A nanobody against a Tenacibaculum DUF6984 protein

A loop phenylalanine, ringed by nanobody side chains, is the landmark of this site on the DUF6984 domain-containing protein from Tenacibaculum. The structures and binding effects described here are all computed, and none has been measured.

Target sequence: MIREIREEEKKLIAHIVKDEIEIPKFIRELKDGGMGSISFDLNKKSIRYESLFNAEFIDSDGLLVDIELTIDEQGNLFEFDFFKVDFNKLINYPKYENLTITKCNI

Starting nanobody: QVQLVESGGALVQPGGSLRLSCAASGFSVSEAAMRWYRQAPGKEREWVAGMNAVLGVISYEDSVKGRFTISRDDARNTVYLQMNSLKPEDTAVYYCNVRLGLLYWGQGTQVTVSS

Here is the predicted structure of the unmutated complex.
Amino acid sequence: MIREIREEEKKLIAHIVKDEIEIPKFIRELKDGGMGSISFDLNKKSIRYESLFNAEFIDSDGLLVDIELTIDEQGNLFEFDFFKVDFNKLINYPKYENLTITKCNI
Amino acid sequence: QVQLVESGGALVQPGGSLRLSCAASGFSVSEAAMRWYRQAPGKEREWVAGMNAVLGVISYEDSVKGRFTISRDDARNTVYLQMNSLKPEDTAVYYCNVRLGLLYWGQGTQVTVSS
């Protein structure tokens, strides 16, 4: 499903990439059971190249969620992947201050 | 030295079965949360199944529920995906990954379902 990026998604990604990488207005929700993953590859023509950012946070049900922001071969945003440890739906979308950063190449 | 190596992908007829393996090294599958993903040409990557051995949780994406079964063999340190009643729509490269402070991905194994 292609939709406009939500304000909470945009705010989080903007804190991560600042002015270095353009954030698209439209995204594709990924089939992940509602864990929160999105793709920026709307034309399905890009190839995942590199992970720029990894972090984790605690959802409001007390469960851990890992996140990963990646780029394609042209340096454009590729995917923002969410991995909730019980695979259930994400309850609350995180703010940047809630993240424990494990990798940042920006 | 975390490594994940997928294997068992093959060409099969519709209605057939395959078992995929994700051989792990550098950690114990009995203490980890692991996912199977798949990606078909020209399509987005999609989650298929997950197993968290610590929480005792197993979960499946709706379209594979009842046809696919995730399991593990602690002695071989391997996670499996048993795929039954395969359909052409299941054609994809299948990846496993693990969460260990970072996300680690395997290289994938190709499954092709075609008559």

Numbering runs sequentially along each chain, without an antibody scheme. The landmark is target F87, met by binder R35, W47, N52, V57 and S59. The neighboring target strands present F83 and the acidic D66, E68, E79 and D81. Each step alters the incumbent, the best binder so far, and is compared with it.

The first step changes L to F at position 55 in CDR2 and L to H at position 103 in CDR3. The former leucine rests on target V85, the latter on target E68 and F83. Predicted affinity is much lower, and no reliable binding pose emerges. Either ring may fit poorly, but their effects cannot be separated.

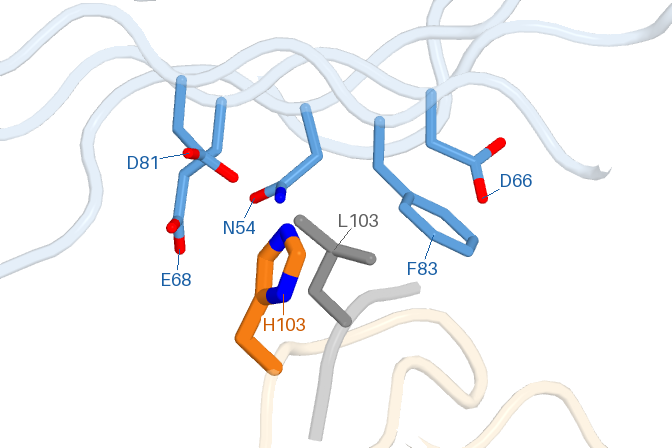
L to H at position 103 near target E68, D81 and F83, with the old side chain gray, the new one orange and target residues blue. Here and below, any dashes link polar atoms that lie close in one sampled model; the discussion ignores those that don't recur across predictions.

Next is S to V at position 59, where the CDR2 serine lies against target F87. The change is predicted to be severely damaging, leaving the pose uncertain. Valine is greasier but also branched, and there may be no room for it beside the ring.

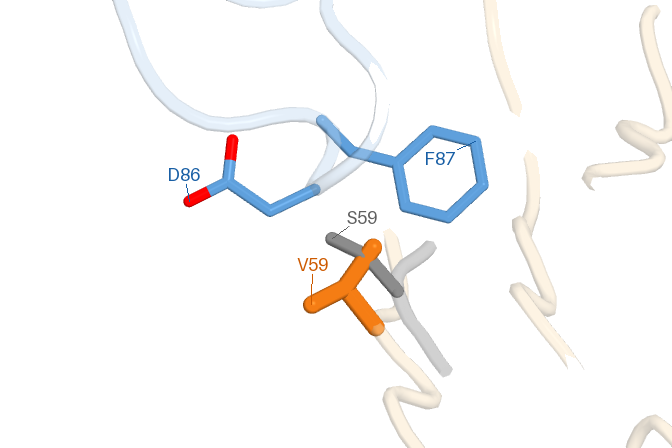
S to V at position 59, with target D86 and F87.

L to S at position 103 replaces the leucine touching target E68 and F83. This is expected to reduce affinity. Serine only grazes E68, and backbone hydrogen bonds from binder R35 to target F82 and from binder G101 to target T102 disappear. In this setting, nothing seems to make up for the lost packing.

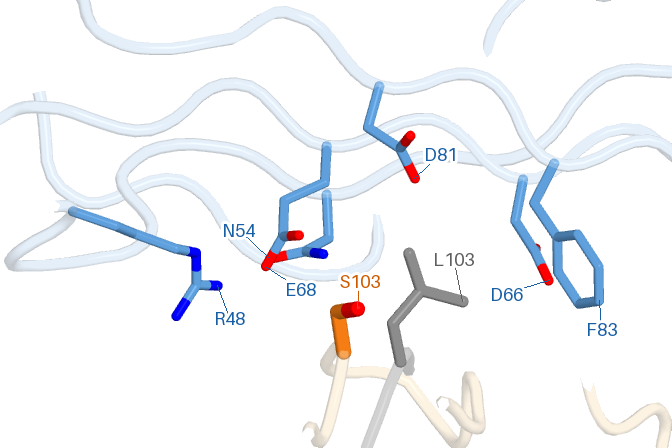
L to S at position 103, near target E68, D81 and F83.

G to V at position 50 comes with L to Q at position 102. The CDR2 glycine brushes target F87, and the CDR3 leucine lies on target N54 and T102. The pair is predicted to destabilize the complex greatly, and the binder cannot be placed with confidence. Crowding near F87 and lost nonpolar contact are both plausible causes.

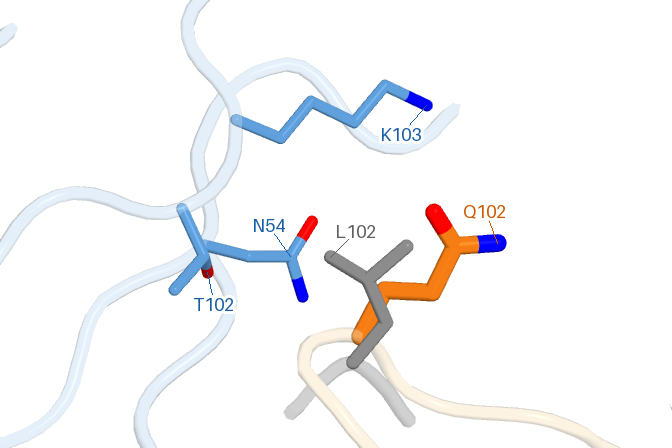
L to Q at position 102, laid onto the earlier pose by target N54, T102 and K103.

In CDR1, a step combines A to M at position 33 with R to G at position 35. The alanine touches target F83, while the arginine pairs with target D81, hydrogen bonds to the F82 backbone and lies on F83 and F87. Predicted affinity is lower. Methionine reaches target F83, V85 and F87, but glycine makes no lasting contact, so the added packing probably cannot replace the arginine's varied roles.

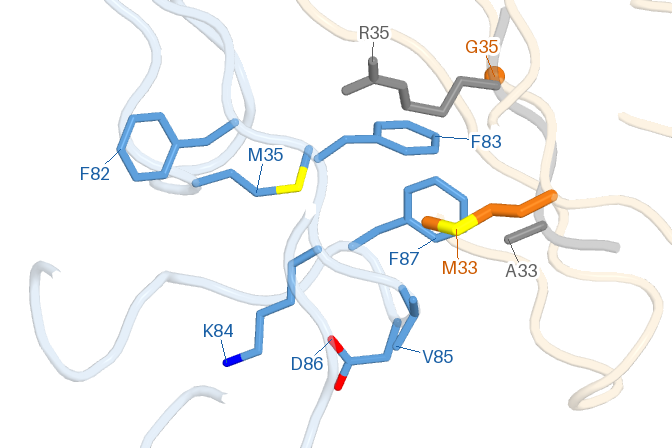
A to M at position 33 and R to G at position 35, by target F83, V85 and F87.

S to T at position 28 accompanies R to V at position 99. The CDR1 serine has no steady contact; the CDR3 arginine lies along target L64, D66, F83 and V85 and forms a salt bridge with D66. The pair is predicted to be advantageous and becomes the incumbent. Threonine stays off the target, and valine touches D66 and F83. Binder A33 shifts from target F83 to F87, binder Y37 gains F83, and binder R35 gives up its bonds to D81 and F82 for one to the target K84 backbone. A compact residue at 99 may let this face settle better, though neither change is tested alone.

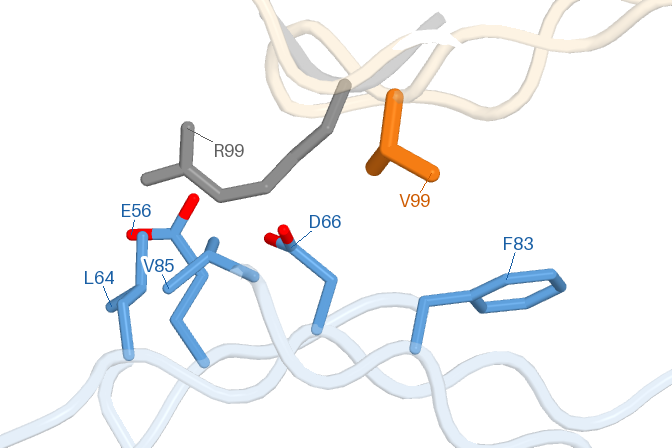
R to V at position 99, among target L64, D66, F83 and V85.

L to E at position 102 alters a leucine now resting on target N54 and K103. Predicted affinity is far lower. The pose shifts, glutamate finds no stable partner, and binder G101 loses its bond to target T102. Despite the nearby lysine, a charge seems a poor substitute for leucine's packing.

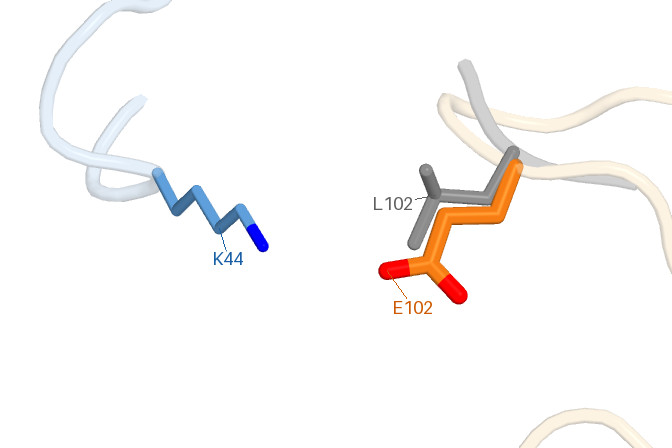
L to E at position 102, with the old binder laid onto the new pose and target K44 drawn.

V to W at position 99 replaces the valine lying on target D66 and F83. This is expected to reduce affinity sharply. Tryptophan touches target N54, D66 and I67 and hydrogen bonds to D66, but leaves F83. Its ring is probably too large for the space the valine fills.

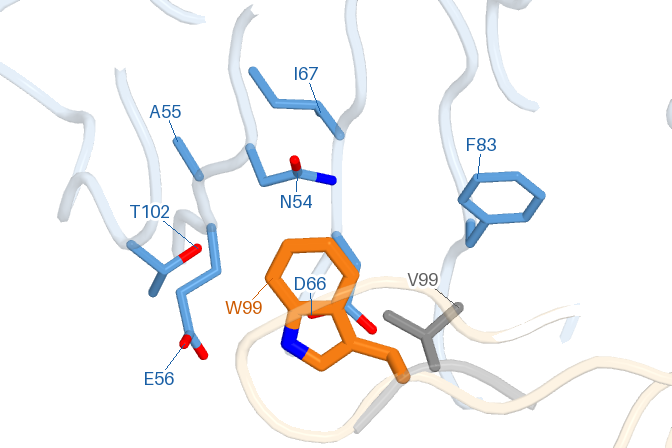
V to W at position 99, near target N54, D66, I67 and F83.

R to N at position 35 is paired with M to I at position 51. The arginine spans target F83 and F87 and bonds to the K84 backbone; the CDR2 methionine scarcely meets F87. Together they are predicted to be highly damaging, with no dependable pose. Asparagine may be too short to bridge the two rings, although isoleucine could also contribute.

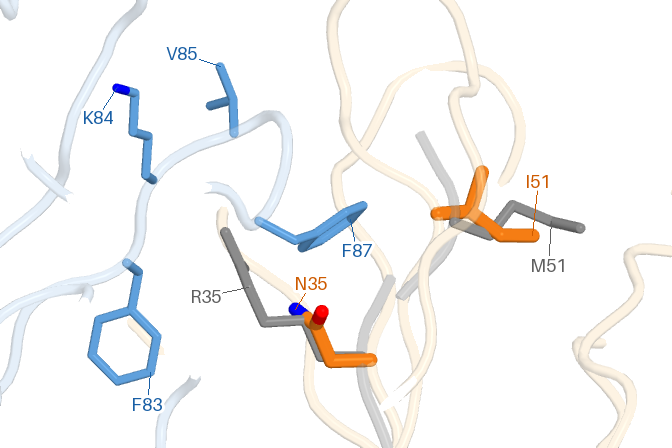
R to N at position 35 and M to I at position 51, laid onto the earlier pose by target F83, K84 and F87.

V to P at position 99 again replaces the valine on target D66 and F83. It is predicted to be tolerated, with about the same affinity, and the incumbent stays. Proline keeps both contacts while binder A33 and R35 switch partners, suggesting that another compact nonpolar residue can serve here.

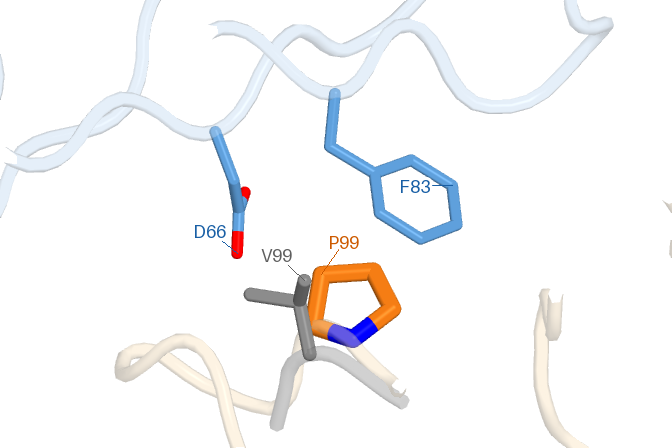
V to P at position 99, with target D66 and F83.

L to S at position 103 returns, now alongside binder T28 and V99, with the leucine still on target E68 and F83. This time it is expected to enhance affinity, and it joins the incumbent. Serine hydrogen bonds to E68 and keeps contact with F83, neither of which it managed before. The rearrangement that came with the two earlier changes may put its hydroxyl within reach of the acid.

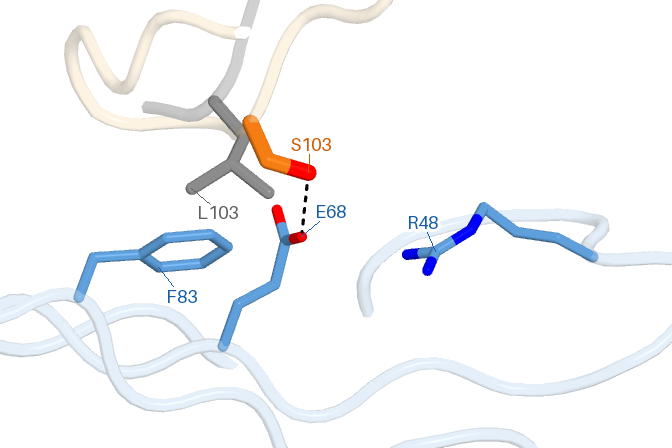
L to S at position 103, with target R48, E68 and F83.

G to A at position 50 adds a methyl group where glycine skims target F87. The change is predicted to destabilize the complex severely, and no convincing pose remains. As with the earlier valine, there may be no space for a side chain, or the backbone may need glycine's flexibility.

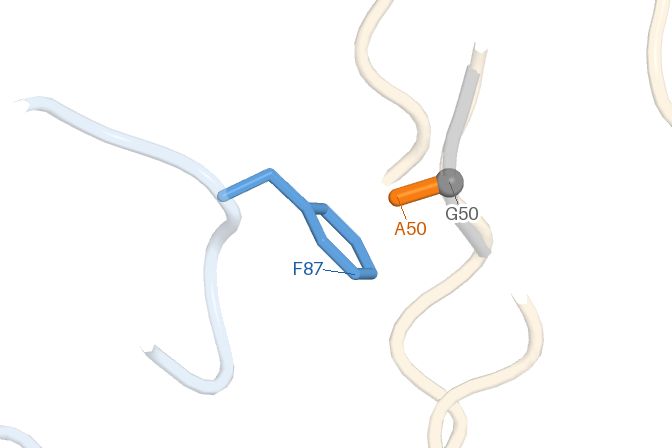
G to A at position 50, laid onto the earlier pose beside target F87.

L to F at position 102 comes with S to R at position 103. The leucine touches target N54 and K103, and the serine bonds to target E68 and touches F83. Predicted affinity is much lower. Phenylalanine lies on target S51 and K103, while arginine forms salt bridges and backbone hydrogen bonds with target D66 and D81 but leaves F83. Binder R45 loses its salt bridge to D81. The added bulk or competition for that acid may outweigh the new bonds.

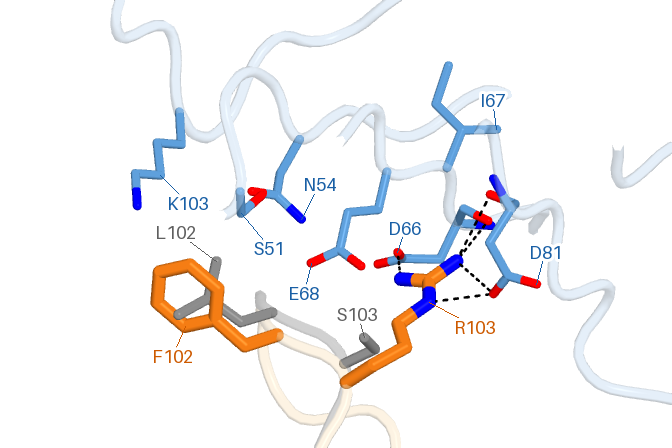
L to F at position 102 and S to R at position 103, near target S51, D66, D81 and K103.

V to F at position 57 replaces a CDR2 valine set against target D86 and F87. It is predicted to be very damaging, and the pose becomes unreliable. A second ring probably crowds this loop.

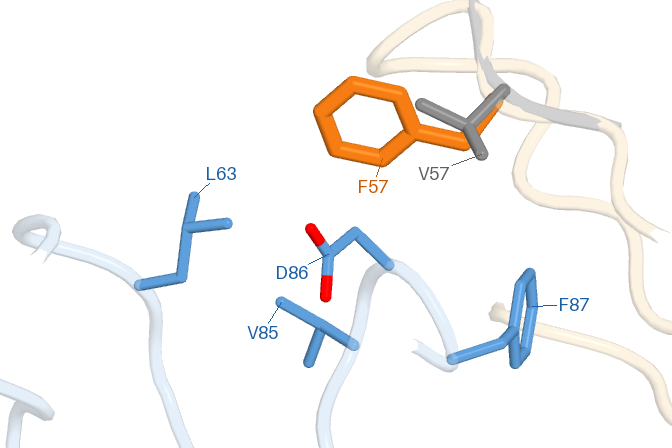
V to F at position 57, laid onto the earlier pose by target V85, D86 and F87.

L to P at position 55 removes the leucine covering target V85. Predicted affinity is lower. Proline has no steady contact, and binder V57 loses target F87, perhaps because the constrained backbone reshapes CDR2.

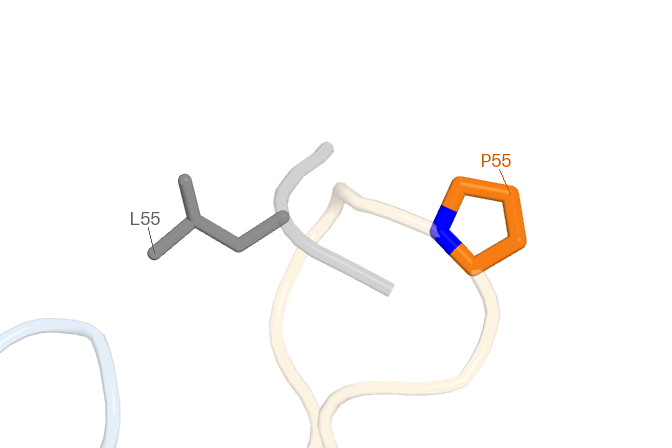
L to P at position 55, with the old binder laid onto the new pose and no target residue close enough to draw.

S to Y at position 103 replaces the serine that bonds to target E68 and touches F83. A large reduction in affinity is expected. Tyrosine contacts target N54, D66, E68 and F83 and bonds to the I67 backbone, but the E68 hydrogen bond is gone and binder L102 leaves target K103. The ring likely pushes its CDR3 neighbor out of place.

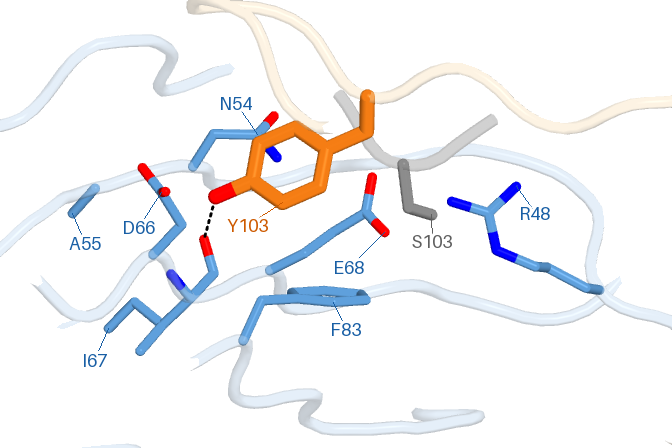
S to Y at position 103, among target N54, D66, I67, E68 and F83.

G to A at position 50 is combined with V to T at position 57. The glycine grazes target F87, and the valine rests on D86 and F87. The pair is predicted to destabilize the complex greatly, giving no trustworthy pose. Alanine does this alone, so little can be concluded about threonine.

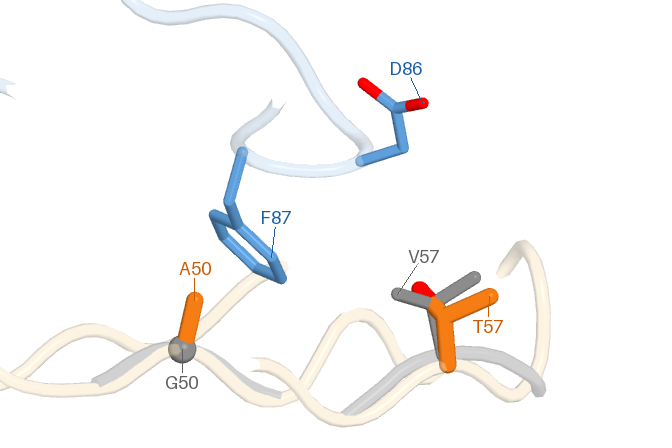
V to T at position 57 and G to A at position 50, laid onto the earlier pose by target D86 and F87.

V to L at position 57 lengthens the side chain on target D86 and F87. Predicted affinity is far lower. Leucine keeps only D86, and binder N52 also loses F87. The fit seems to depend on valine's shape as well as its nonpolar character.

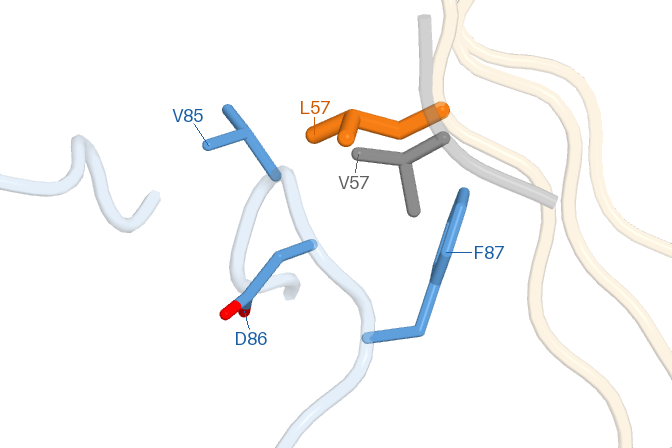
V to L at position 57, with target V85, D86 and F87.

E to T at position 31 comes with V to P at position 99. The CDR1 glutamate has no steady contact, and the valine touches target D66 and F83. The pair is expected to reduce affinity. Threonine stays clear of the target and proline keeps the valine's partners, but binder S103 loses both target E68 and F83. Proline, tolerated beside binder L103, may disturb the serine's placement, though threonine could share responsibility.

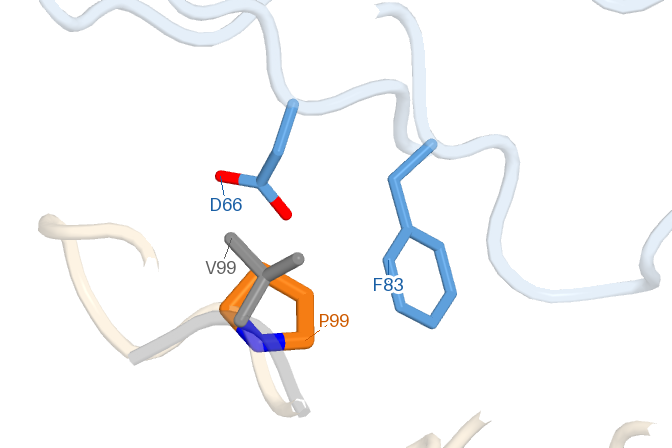
V to P at position 99, beside target D66 and F83.

The best design overall carries S to T at position 28, R to V at position 99 and L to S at position 103. Its predicted affinity is much higher than that of the start, and its interface is modelled with confidence.

Final nanobody: QVQLVESGGALVQPGGSLRLSCAASGFTVSEAAMRWYRQAPGKEREWVAGMNAVLGVISYEDSVKGRFTISRDDARNTVYLQMNSLKPEDTAVYYCNVVLGLSYWGQGTQVTVSS

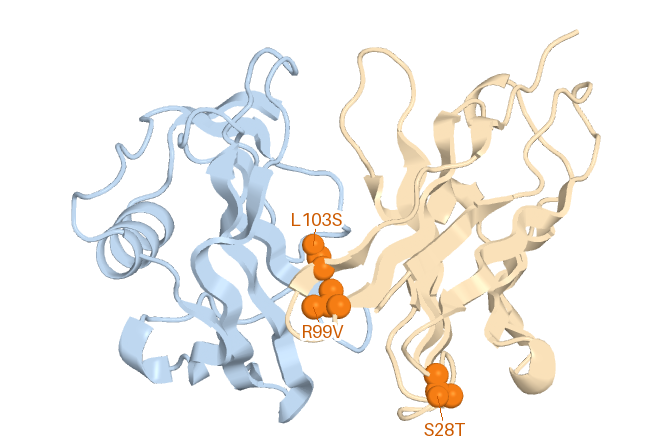
The final complex, with the target pale blue, the binder pale orange and side chains that differ from the start as orange spheres.

The predictions favor a close fit around target F87 and F83. At F87, that means keeping binder G50, V57 and a small S59, with L55 on neighboring target V85 and the long R35 spanning both rings. In CDR3 they favor a compact nonpolar residue at 99, leucine at 102 and, once T28 and V99 are present, serine at 103 to bond with target E68. Framework contacts, untested by these steps, complete the interface: binder R45 pairs with target E79 and D81, binder E44 and W47 hold target K31, and binder W105 rests on target F83. The changes to avoid are added bulk at 50, 57 and 59, proline at 55, a negative charge at 102, and large aromatic residues at 99 or 103, even when they make new contacts.